The target is a Pseudomonadota antibiotic biosynthesis monooxygenase: MIHVIAIITAKPGKRAEILKNFKDNVPAVHAEKGCIEYGATVDVEGGPFAKFGPDTFVVVEKWETMEDLKAHGASEHMKAYGAKNKDLVANRAVHVLSPA

The starting nanobody, numbered sequentially along its chain: AVQLQASGGGFVQPGGSLRLSCAASGPRLSLYNIGWFRQAPGKEREFVSYINSDGSTTYYADSVKGRFTISRDNSKNTVYLQMNSLRAEDTATYYCAKGNSYYSPDALEGYAYWGQGTQVTVSS

Predicted complex (target, then binder):
């Protein structure tokens, strides 16, 4: 099992547009071989917790194998998704993790 | 395309019971949250029941609560839907599908790996 934490920071005011493009792409990703979990998250409202900020969202993922994750990254729908977001993203940090 | 196959449907009288099974030939179901949906002719798929990957969390539609029980045996790579006290309105094609923790258990768009389903017919 492979876990992914992808921290995506949008250009100012562009997070909602990226999240719409993300949501439109979700059915294709969920149908991929080996996709266990794939979803976008944002800071909870309020509370004492550290925050990523209003321009950032975090994609939380689980894949059965590294091969499945690689196929995901090479898929046509991910290329199309990336192209839609090309000028909307300010920063991306992708962490690929194994269970401890 | 990957599909989850529901099986175990059939004809039963009102008040009868059936047990449905959900299986796949390739992927390990033990990694997946599984939802059951049903669809009568001319209607949209409706949520029936949900079980998370380790079986610790279950949900039921109000219309089936107390009559249907979802369970899983991860050693057999199978999810079951035990349907008791069946009624005519339970007549439908039943589907199992892979869910996603980032969607509500009853949200159809959170599911993938839809297969052909299995027919349940409750008639006297």
């Amino acid at each position: 099992m492979i876990h992914v934490i992808a921290i995506i920071t949008a250009k100012p005011g562009k997070r909602a547009e990226i999240l719409k493009n993300f949501k439109d792409n979700v059915p294709a990703v969920h149908a991929e071989k080996g996709c266990i979990e794939y979803g976008a998250t944002v800071d909870v409202e309020g509370g004492p917790f550290a925050k990523f900020g209003p321009d950032t969202f975090v994609v939380v993922e689980k894949w059965e194998t590294m091969e499945d994750l690689k196929a995901h990254g090479a898929s046509e729908h991910m290329k199309a998704y990336g192209a839609k977001n090309k000028d909307l993203v300010a920063n991306r940090a992708v962490h690929v993790l194994s269970p401890a | 395309a990957v599909q989850l196959q529901a099986s175990g449907g059939g004809f039963v009288q009102p008040g009868g019971s059936l047990r449905l099974s959900c299986a796949a030939s390739g992927p390990r179901l033990s990694l997946y949250n599984i939802g059951w949906f049903r669809q009568a002719p001319g209607k949209e798929r409706e949520f029936v029941s949900y079980i998370n990957s380790d079986g610790s969390t279950t949900y039921y539609a109000d219309s089936v609560k107390g009559r249907f029980t979802i369970s899983r045996d991860n050693s057999k790579n199978t999810v079951y839907l035990q349907m008791n006290s069946l009624r005519a309105e339970d007549t439908a094609t039943y589907y199992c599908a892979k869910g996603n923790s980032y969607y509500s258990p009853d949200a159809l768009e959170g599911y993938a790996y839809w297969g052909q389903g299995t027919q349940v017919t409750v008639s006297s």

All structures and outcomes here are computed rather than measured, so real binding may differ.

Problem: How would Tyr32Ile + Lys98Ala, in the binder's CDR1 and CDR3, change the interaction with the target?

Solution: It is predicted to weaken it greatly. In the starting design, the first incumbent, Tyr32 rests on target Ile36 and hydrogen-bonds to Glu64, while Lys98 bonds to the target backbone at His30 and Cys35. The variant cannot be placed reliably, perhaps because neither replacement side chain can form such bonds.

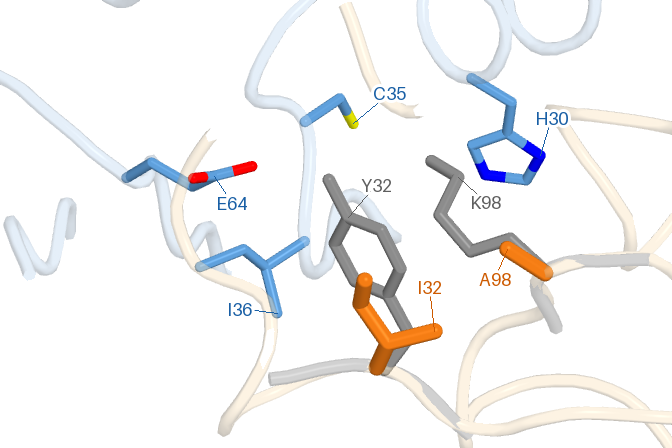
Tyr32Ile + Lys98Ala overlaid on the incumbent's pose, with old side chains gray, new ones orange, and target His30, Cys35, Ile36 and Glu64 blue. These views use one predicted model apiece and draw its polar contacts as dashes; the text goes by what most predictions agree on, which may be fewer bonds.

Problem: Is Gly99Asp + Asn100Val, in CDR3, expected to enhance or reduce affinity?

Solution: Expected to reduce it sharply. Gly99 only grazes target Ile36, but Asn100 hydrogen-bonds to target His30 and the Tyr38 backbone. No dependable pose emerges. Added charge, reduced loop flexibility or lost polarity could each contribute.

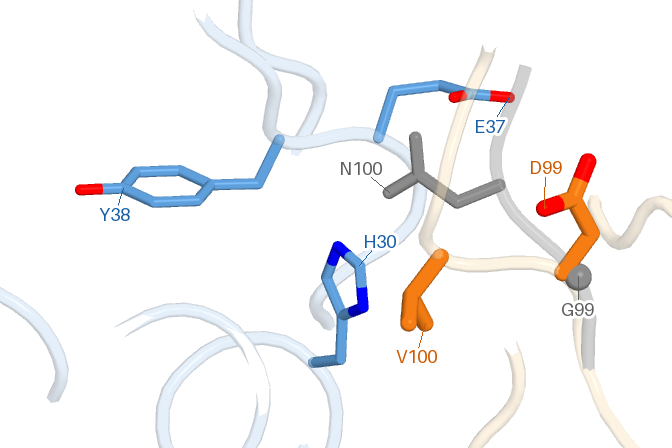
Gly99Asp + Asn100Val overlaid on the incumbent's pose, near target His30, Glu37 and Tyr38.

Problem: Quick check on Asn33Tyr, in CDR1: gain, loss, or wash?

Solution: A large predicted loss. Asn33 hydrogen-bonds to target Glu37, and with tyrosine the binder's placement becomes uncertain. The ring may be too big for a spot that suits a short amide.

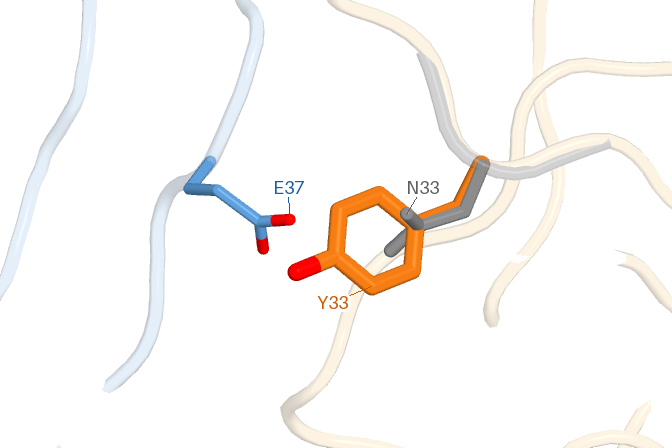
Asn33Tyr overlaid on the incumbent's pose, near target Glu37.

Problem: How would Asn100Ser affect the interaction?

Solution: It likely wouldn't change predicted binding. Serine gives up the contacts with target His30 and Tyr38 and hydrogen-bonds to Glu37, which binder Tyr102 now also touches. The exchange appears even, and the incumbent stays.

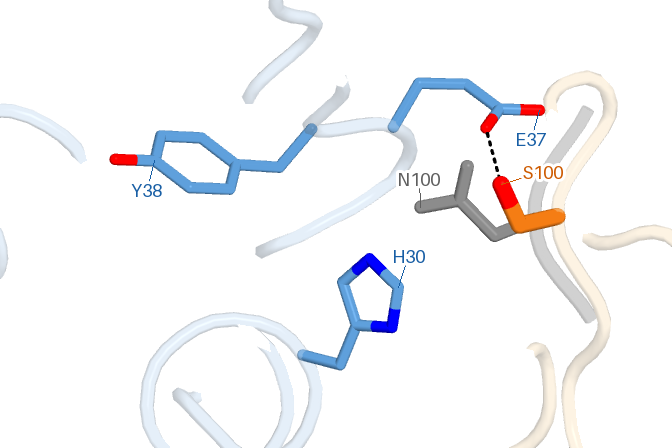
Asn100Ser with target His30, Glu37 and Tyr38.

Problem: Should Tyr102Leu, in CDR3, raise or lower affinity?

Solution: It is expected to lower it. Tyr102 lies against target Gly39, Thr41 and Val60, and leucine yields no trustworthy pose. Glycine leaves the strand's backbone exposed, which a flat ring probably covers better than a branched chain.

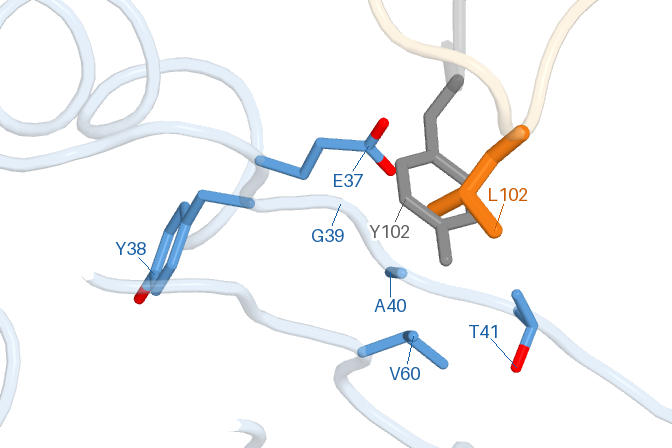
Tyr102Leu with target Gly39, Thr41 and Val60.

Problem: Is Tyr102Met a gain, a loss, or a wash?

Solution: A heavy loss is predicted. Again the binder finds no clear position. Methionine is hydrophobic and flexible, so those qualities alone seem insufficient to replace the ring.

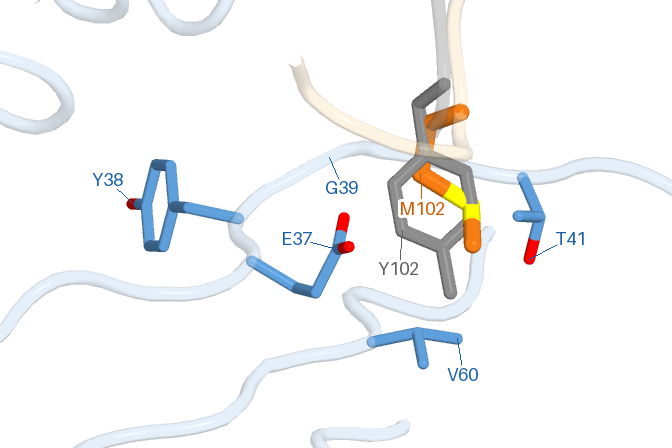
Tyr102Met with target Gly39, Thr41 and Val60.

Problem: What would Leu31Val + Tyr113Ile, in CDR1 and CDR3, do to the interaction?

Solution: It would greatly weaken modelled binding. Leu31 leans on target Ile36 and Glu64, while Tyr113 covers target Ala31 and hydrogen-bonds to the Glu32 and Gly34 backbone. Both replacements have less reach, but the pose is unresolved and their effects cannot be separated.

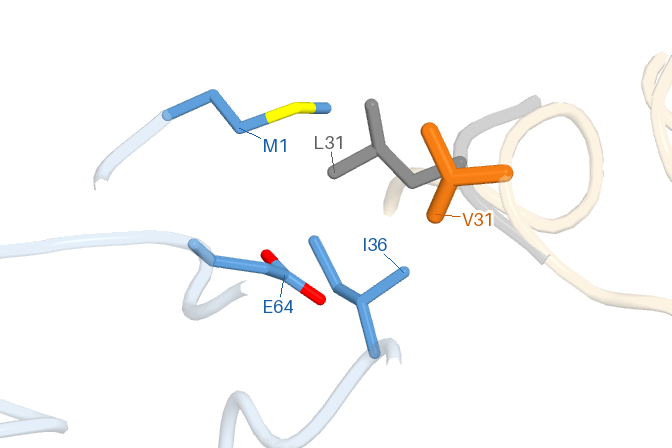
Leu31Val with target Met1, Ile36 and Glu64.

Problem: Is Tyr32Ala + Ser101Tyr expected to be affinity-enhancing or affinity-reducing?

Solution: Expected to be strongly reducing. Ser101, in CDR3, holds target Glu37 through both backbone and side chain. The variant has no convincing pose, which could reflect crowding there, removal of the binder's Tyr32 ring, or both.

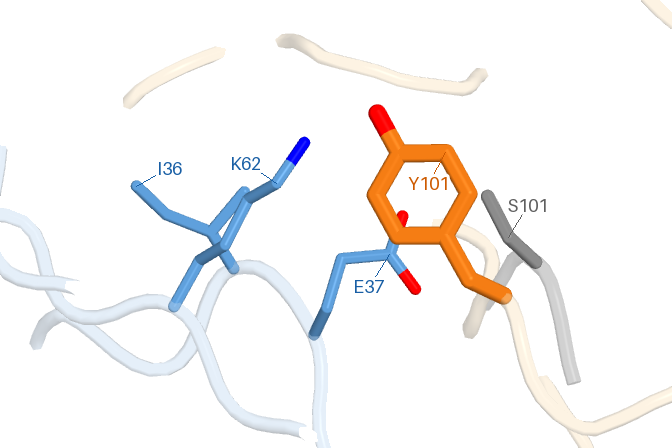
Ser101Tyr overlaid on the incumbent's pose, near target Ile36, Glu37 and Lys62.

Problem: Quick check on Tyr32Lys + Ala112Asn: gain, loss, or wash?

Solution: A large computed loss. Lysine could in principle pair with target Glu64, but no reliable complex supports that. It also removes the ring on target Ile36, while asparagine adds polar bulk where CDR3's Ala112 meets target His30.

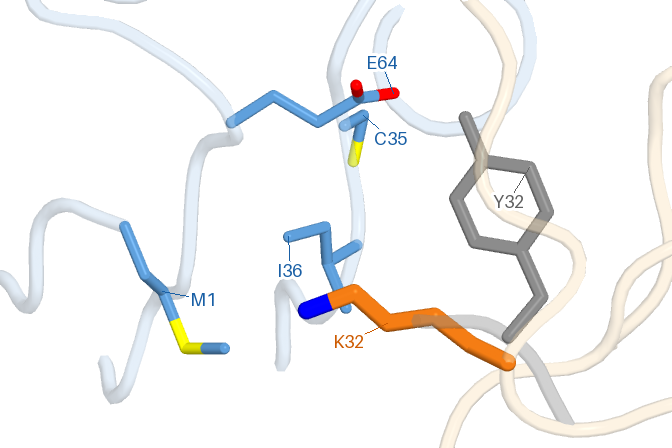
Tyr32Lys overlaid on the incumbent's pose, near target Ile36 and Glu64.

Problem: How would Tyr32Leu + Asn100Asp alter binding?

Solution: It is predicted to weaken it severely. Leucine cannot keep the hydrogen bond to target Glu64, and aspartate brings negative charge near target Glu37. With the binder's placement in doubt, either explanation remains an inference.

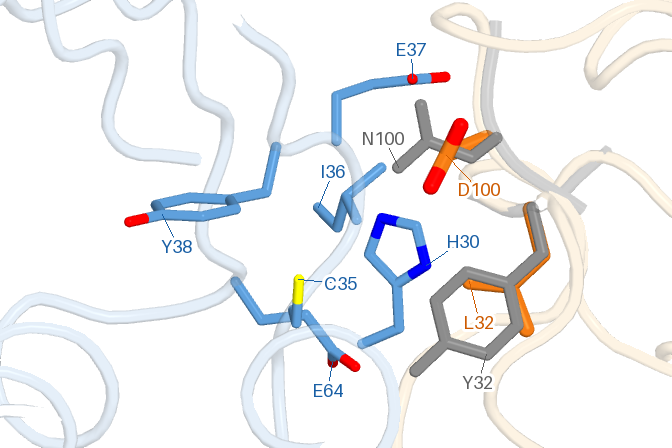
Tyr32Leu + Asn100Asp overlaid on the incumbent's pose, near target His30, Ile36, Glu37 and Glu64.

Problem: Is Arg28Thr + Tyr102Phe expected to enhance or reduce affinity?

Solution: Expected to enhance it greatly, and this variant becomes the incumbent. Phe102 keeps the packing on target Gly39, Thr41 and Val60 and adds Tyr38, although binder Asn100 loses its bond to that residue's backbone. CDR1 position 28 only brushes target Glu64 before and after. The patch may prefer a ring without a hydroxyl, but neither change is tested alone.

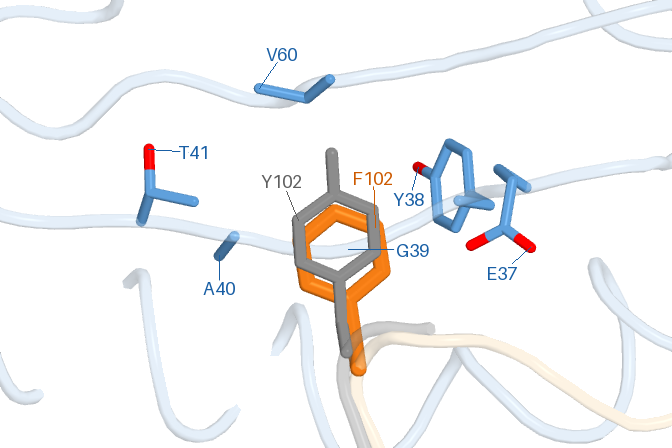
Tyr102Phe with target Tyr38, Gly39, Thr41 and Val60.

Problem: Tyr113Ala: gain, loss, or wash?

Solution: A large predicted loss. Tyrosine lies against target Ala31 and Glu32 and bonds to the nearby backbone, whereas alanine makes no lasting contact. Contacts elsewhere in CDR3 shift too, with binder Tyr103 leaving target His30, so the ring may help seat the whole loop.

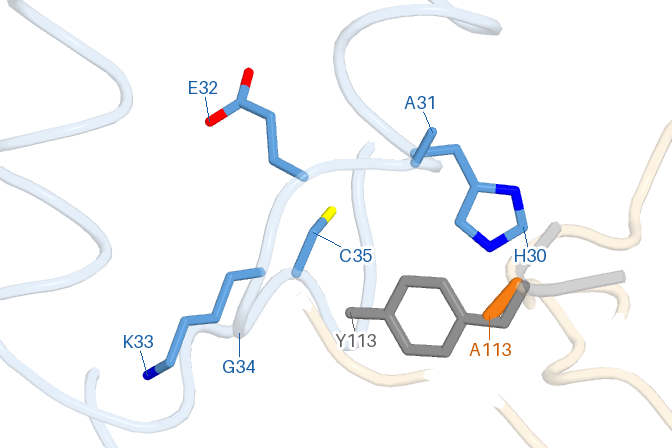
Tyr113Ala with target Ala31, Glu32 and Gly34.

Problem: How would Leu31Met + Asn100Ser change the interaction?

Solution: It is predicted to strengthen it, and both changes carry forward. Met31 touches target Ile36 and Glu64 as leucine does, while position 100 switches its hydrogen bond from target His30 to Glu37. Serine's earlier neutral result hints that methionine helps, but the background now differs, so the credit is uncertain.

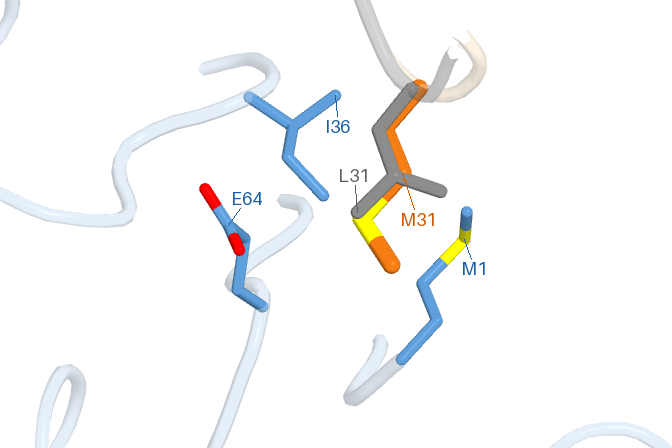
Leu31Met with target Met1, Ile36 and Glu64.

Problem: Should Asn33Leu + Tyr113Phe raise or lower affinity?

Solution: It is expected to lower it steeply. Leu33 hardly engages target Glu37, and Phe113 stays on target Ala31 without bonding to the backbone. Binder Tyr32 and Lys98 also lose hydrogen bonds, and framework Val2 leaves target Lys33. Both changes remove polar groups, for which packing apparently cannot compensate.

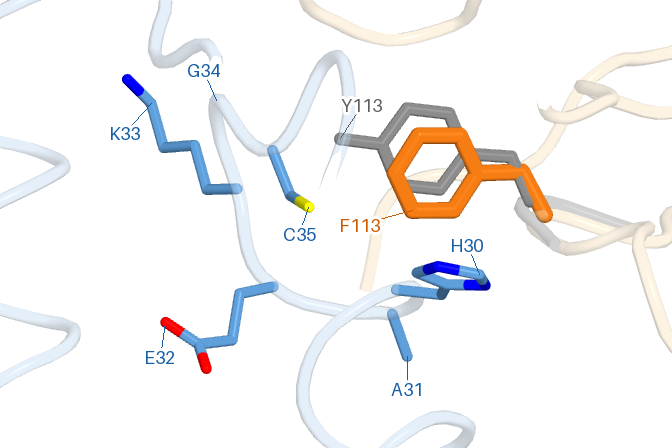
Tyr113Phe with target Ala31, Glu32 and Gly34.

Problem: Quick check on Ser100Trp: gain, loss, or wash?

Solution: A major modelled loss. Tryptophan hydrogen-bonds to target His30 and spreads across Cys35, Ile36 and Glu37, and binder Lys98 gains a salt bridge to Glu37. However, binder Tyr32 and Asn33 lose their bonds to the target's glutamates, and Val2 loses its packing. The bulky ring seems to win local contacts by displacing more valuable ones.

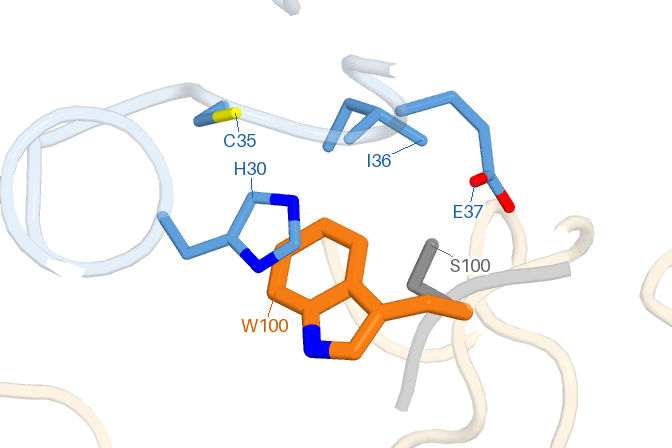
Ser100Trp with target His30, Cys35, Ile36 and Glu37.

Problem: What would Tyr32Ile alone do to the interaction?

Solution: It would greatly weaken predicted binding. Isoleucine still rests on target Ile36 but cannot hydrogen-bond to Glu64, and a new bond from binder Thr28 to that glutamate does not make up the difference. This suggests that tyrosine's hydroxyl, or the ring that positions it, matters.

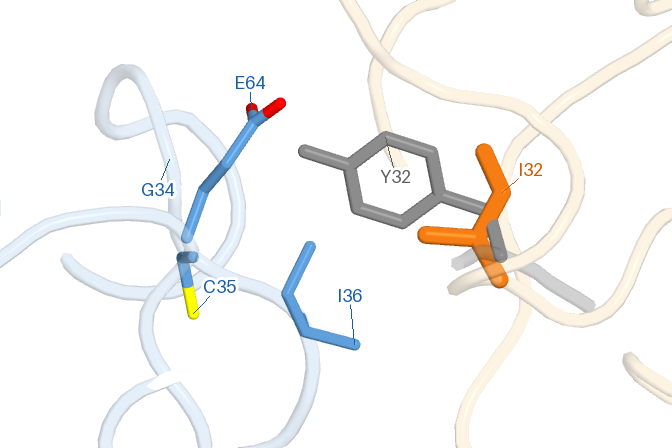
Tyr32Ile with target Ile36 and Glu64.

Problem: Is Tyr32Phe + Ser100Pro expected to be affinity-enhancing or affinity-reducing?

Solution: Expected to be sharply reducing. The pair removes the hydroxyls that bond to target Glu64 and Glu37, and proline also constrains the CDR3 backbone. No credible pose remains to distinguish these possible causes.

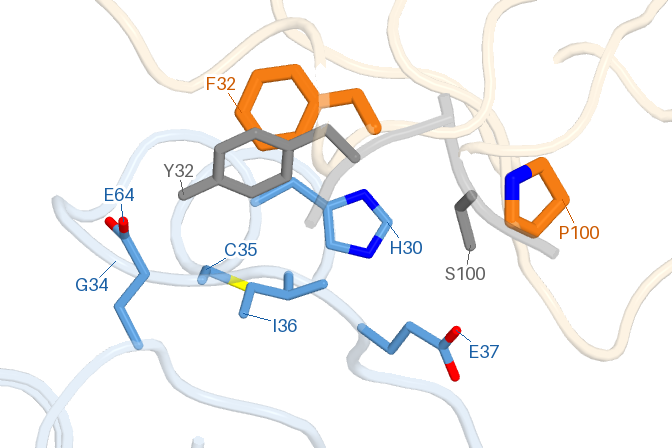
Tyr32Phe + Ser100Pro with target His30, Ile36, Glu37 and Glu64.

Problem: Is Thr28Ser + Gly110Glu a gain, a loss, or a wash?

Solution: A large loss is predicted. Thr28 merely skims target Glu64, as CDR3's Gly110 does target His30, so the contacts do not explain why the pose becomes uncertain. The loop may need glycine's small size or flexibility.

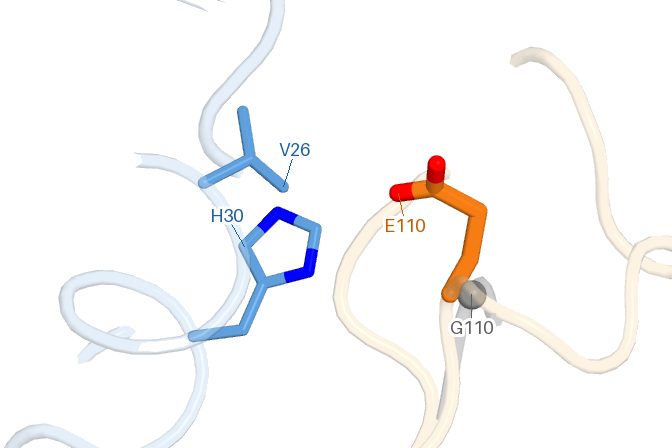
Gly110Glu with target Val26 and His30.

Problem: How would Tyr113Trp change the interaction?

Solution: It is predicted to strengthen it, making this the incumbent. Tryptophan stays against target Ala31 and hydrogen-bonds to the backbone of Ala31 and Glu32, rather than Glu32 and Gly34. Binder Thr28 also gains bonds to target Glu64. Like tyrosine, tryptophan combines a ring with a hydrogen-bond donor, and its broader face may fit this helix end better.

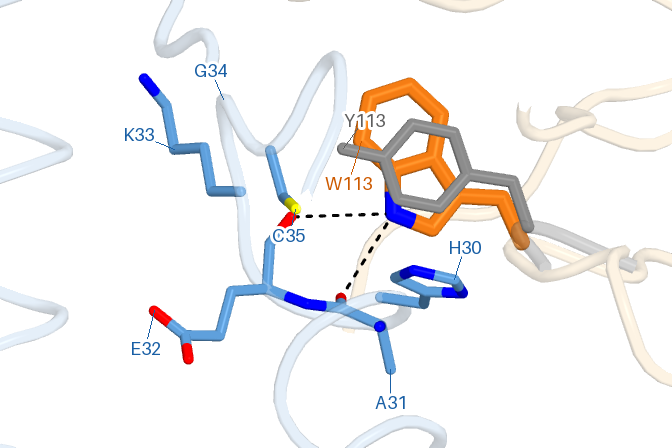
Tyr113Trp with target Ala31, Glu32 and Gly34.

The best design overall, predicted to bind far better than the start, carries Arg28Thr + Leu31Met + Asn100Ser + Tyr102Phe + Tyr113Trp: AVQLQASGGGFVQPGGSLRLSCAASGPTLSMYNIGWFRQAPGKEREFVSYINSDGSTTYYADSVKGRFTISRDNSKNTVYLQMNSLRAEDTATYYCAKGSSFYSPDALEGYAWWGQGTQVTVSS

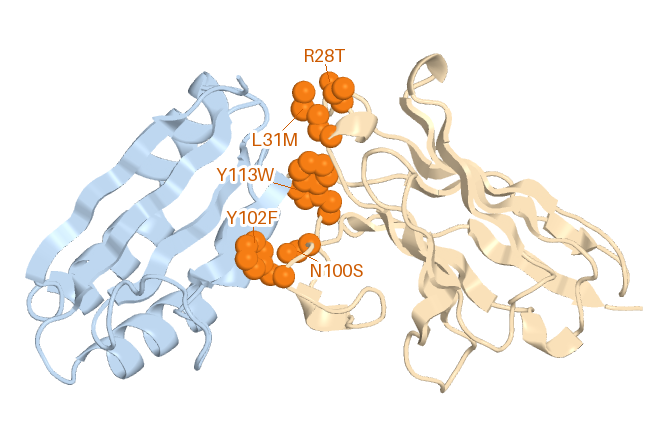
The final complex, with the target pale blue, the binder pale orange, and side chains that differ from the start as orange spheres.

The predictions favor a binder that offers hydrogen bonds to the target's glutamates and exposed backbone. Small polar side chains at binder positions 33, 100 and 101 serve target Glu37, binder Thr28 and Tyr32 serve target Glu64, and binder Lys98 reaches the target backbone at His30 and Cys35.

They also favor aromatic rings in distinct roles: Tyr32, alongside Met31, on target Ile36; Phe102 over target Tyr38, Gly39 and Val60; and a ring bearing a donor at 113, preferably tryptophan, against target Ala31. They disfavor bulky rings at binder positions 33 and 100 and nonaromatic replacements at 32, 102 and 113. Replacing binder Lys98, Gly99, Ser101, Gly110 or Ala112 also looks risky, though that evidence comes only from paired changes.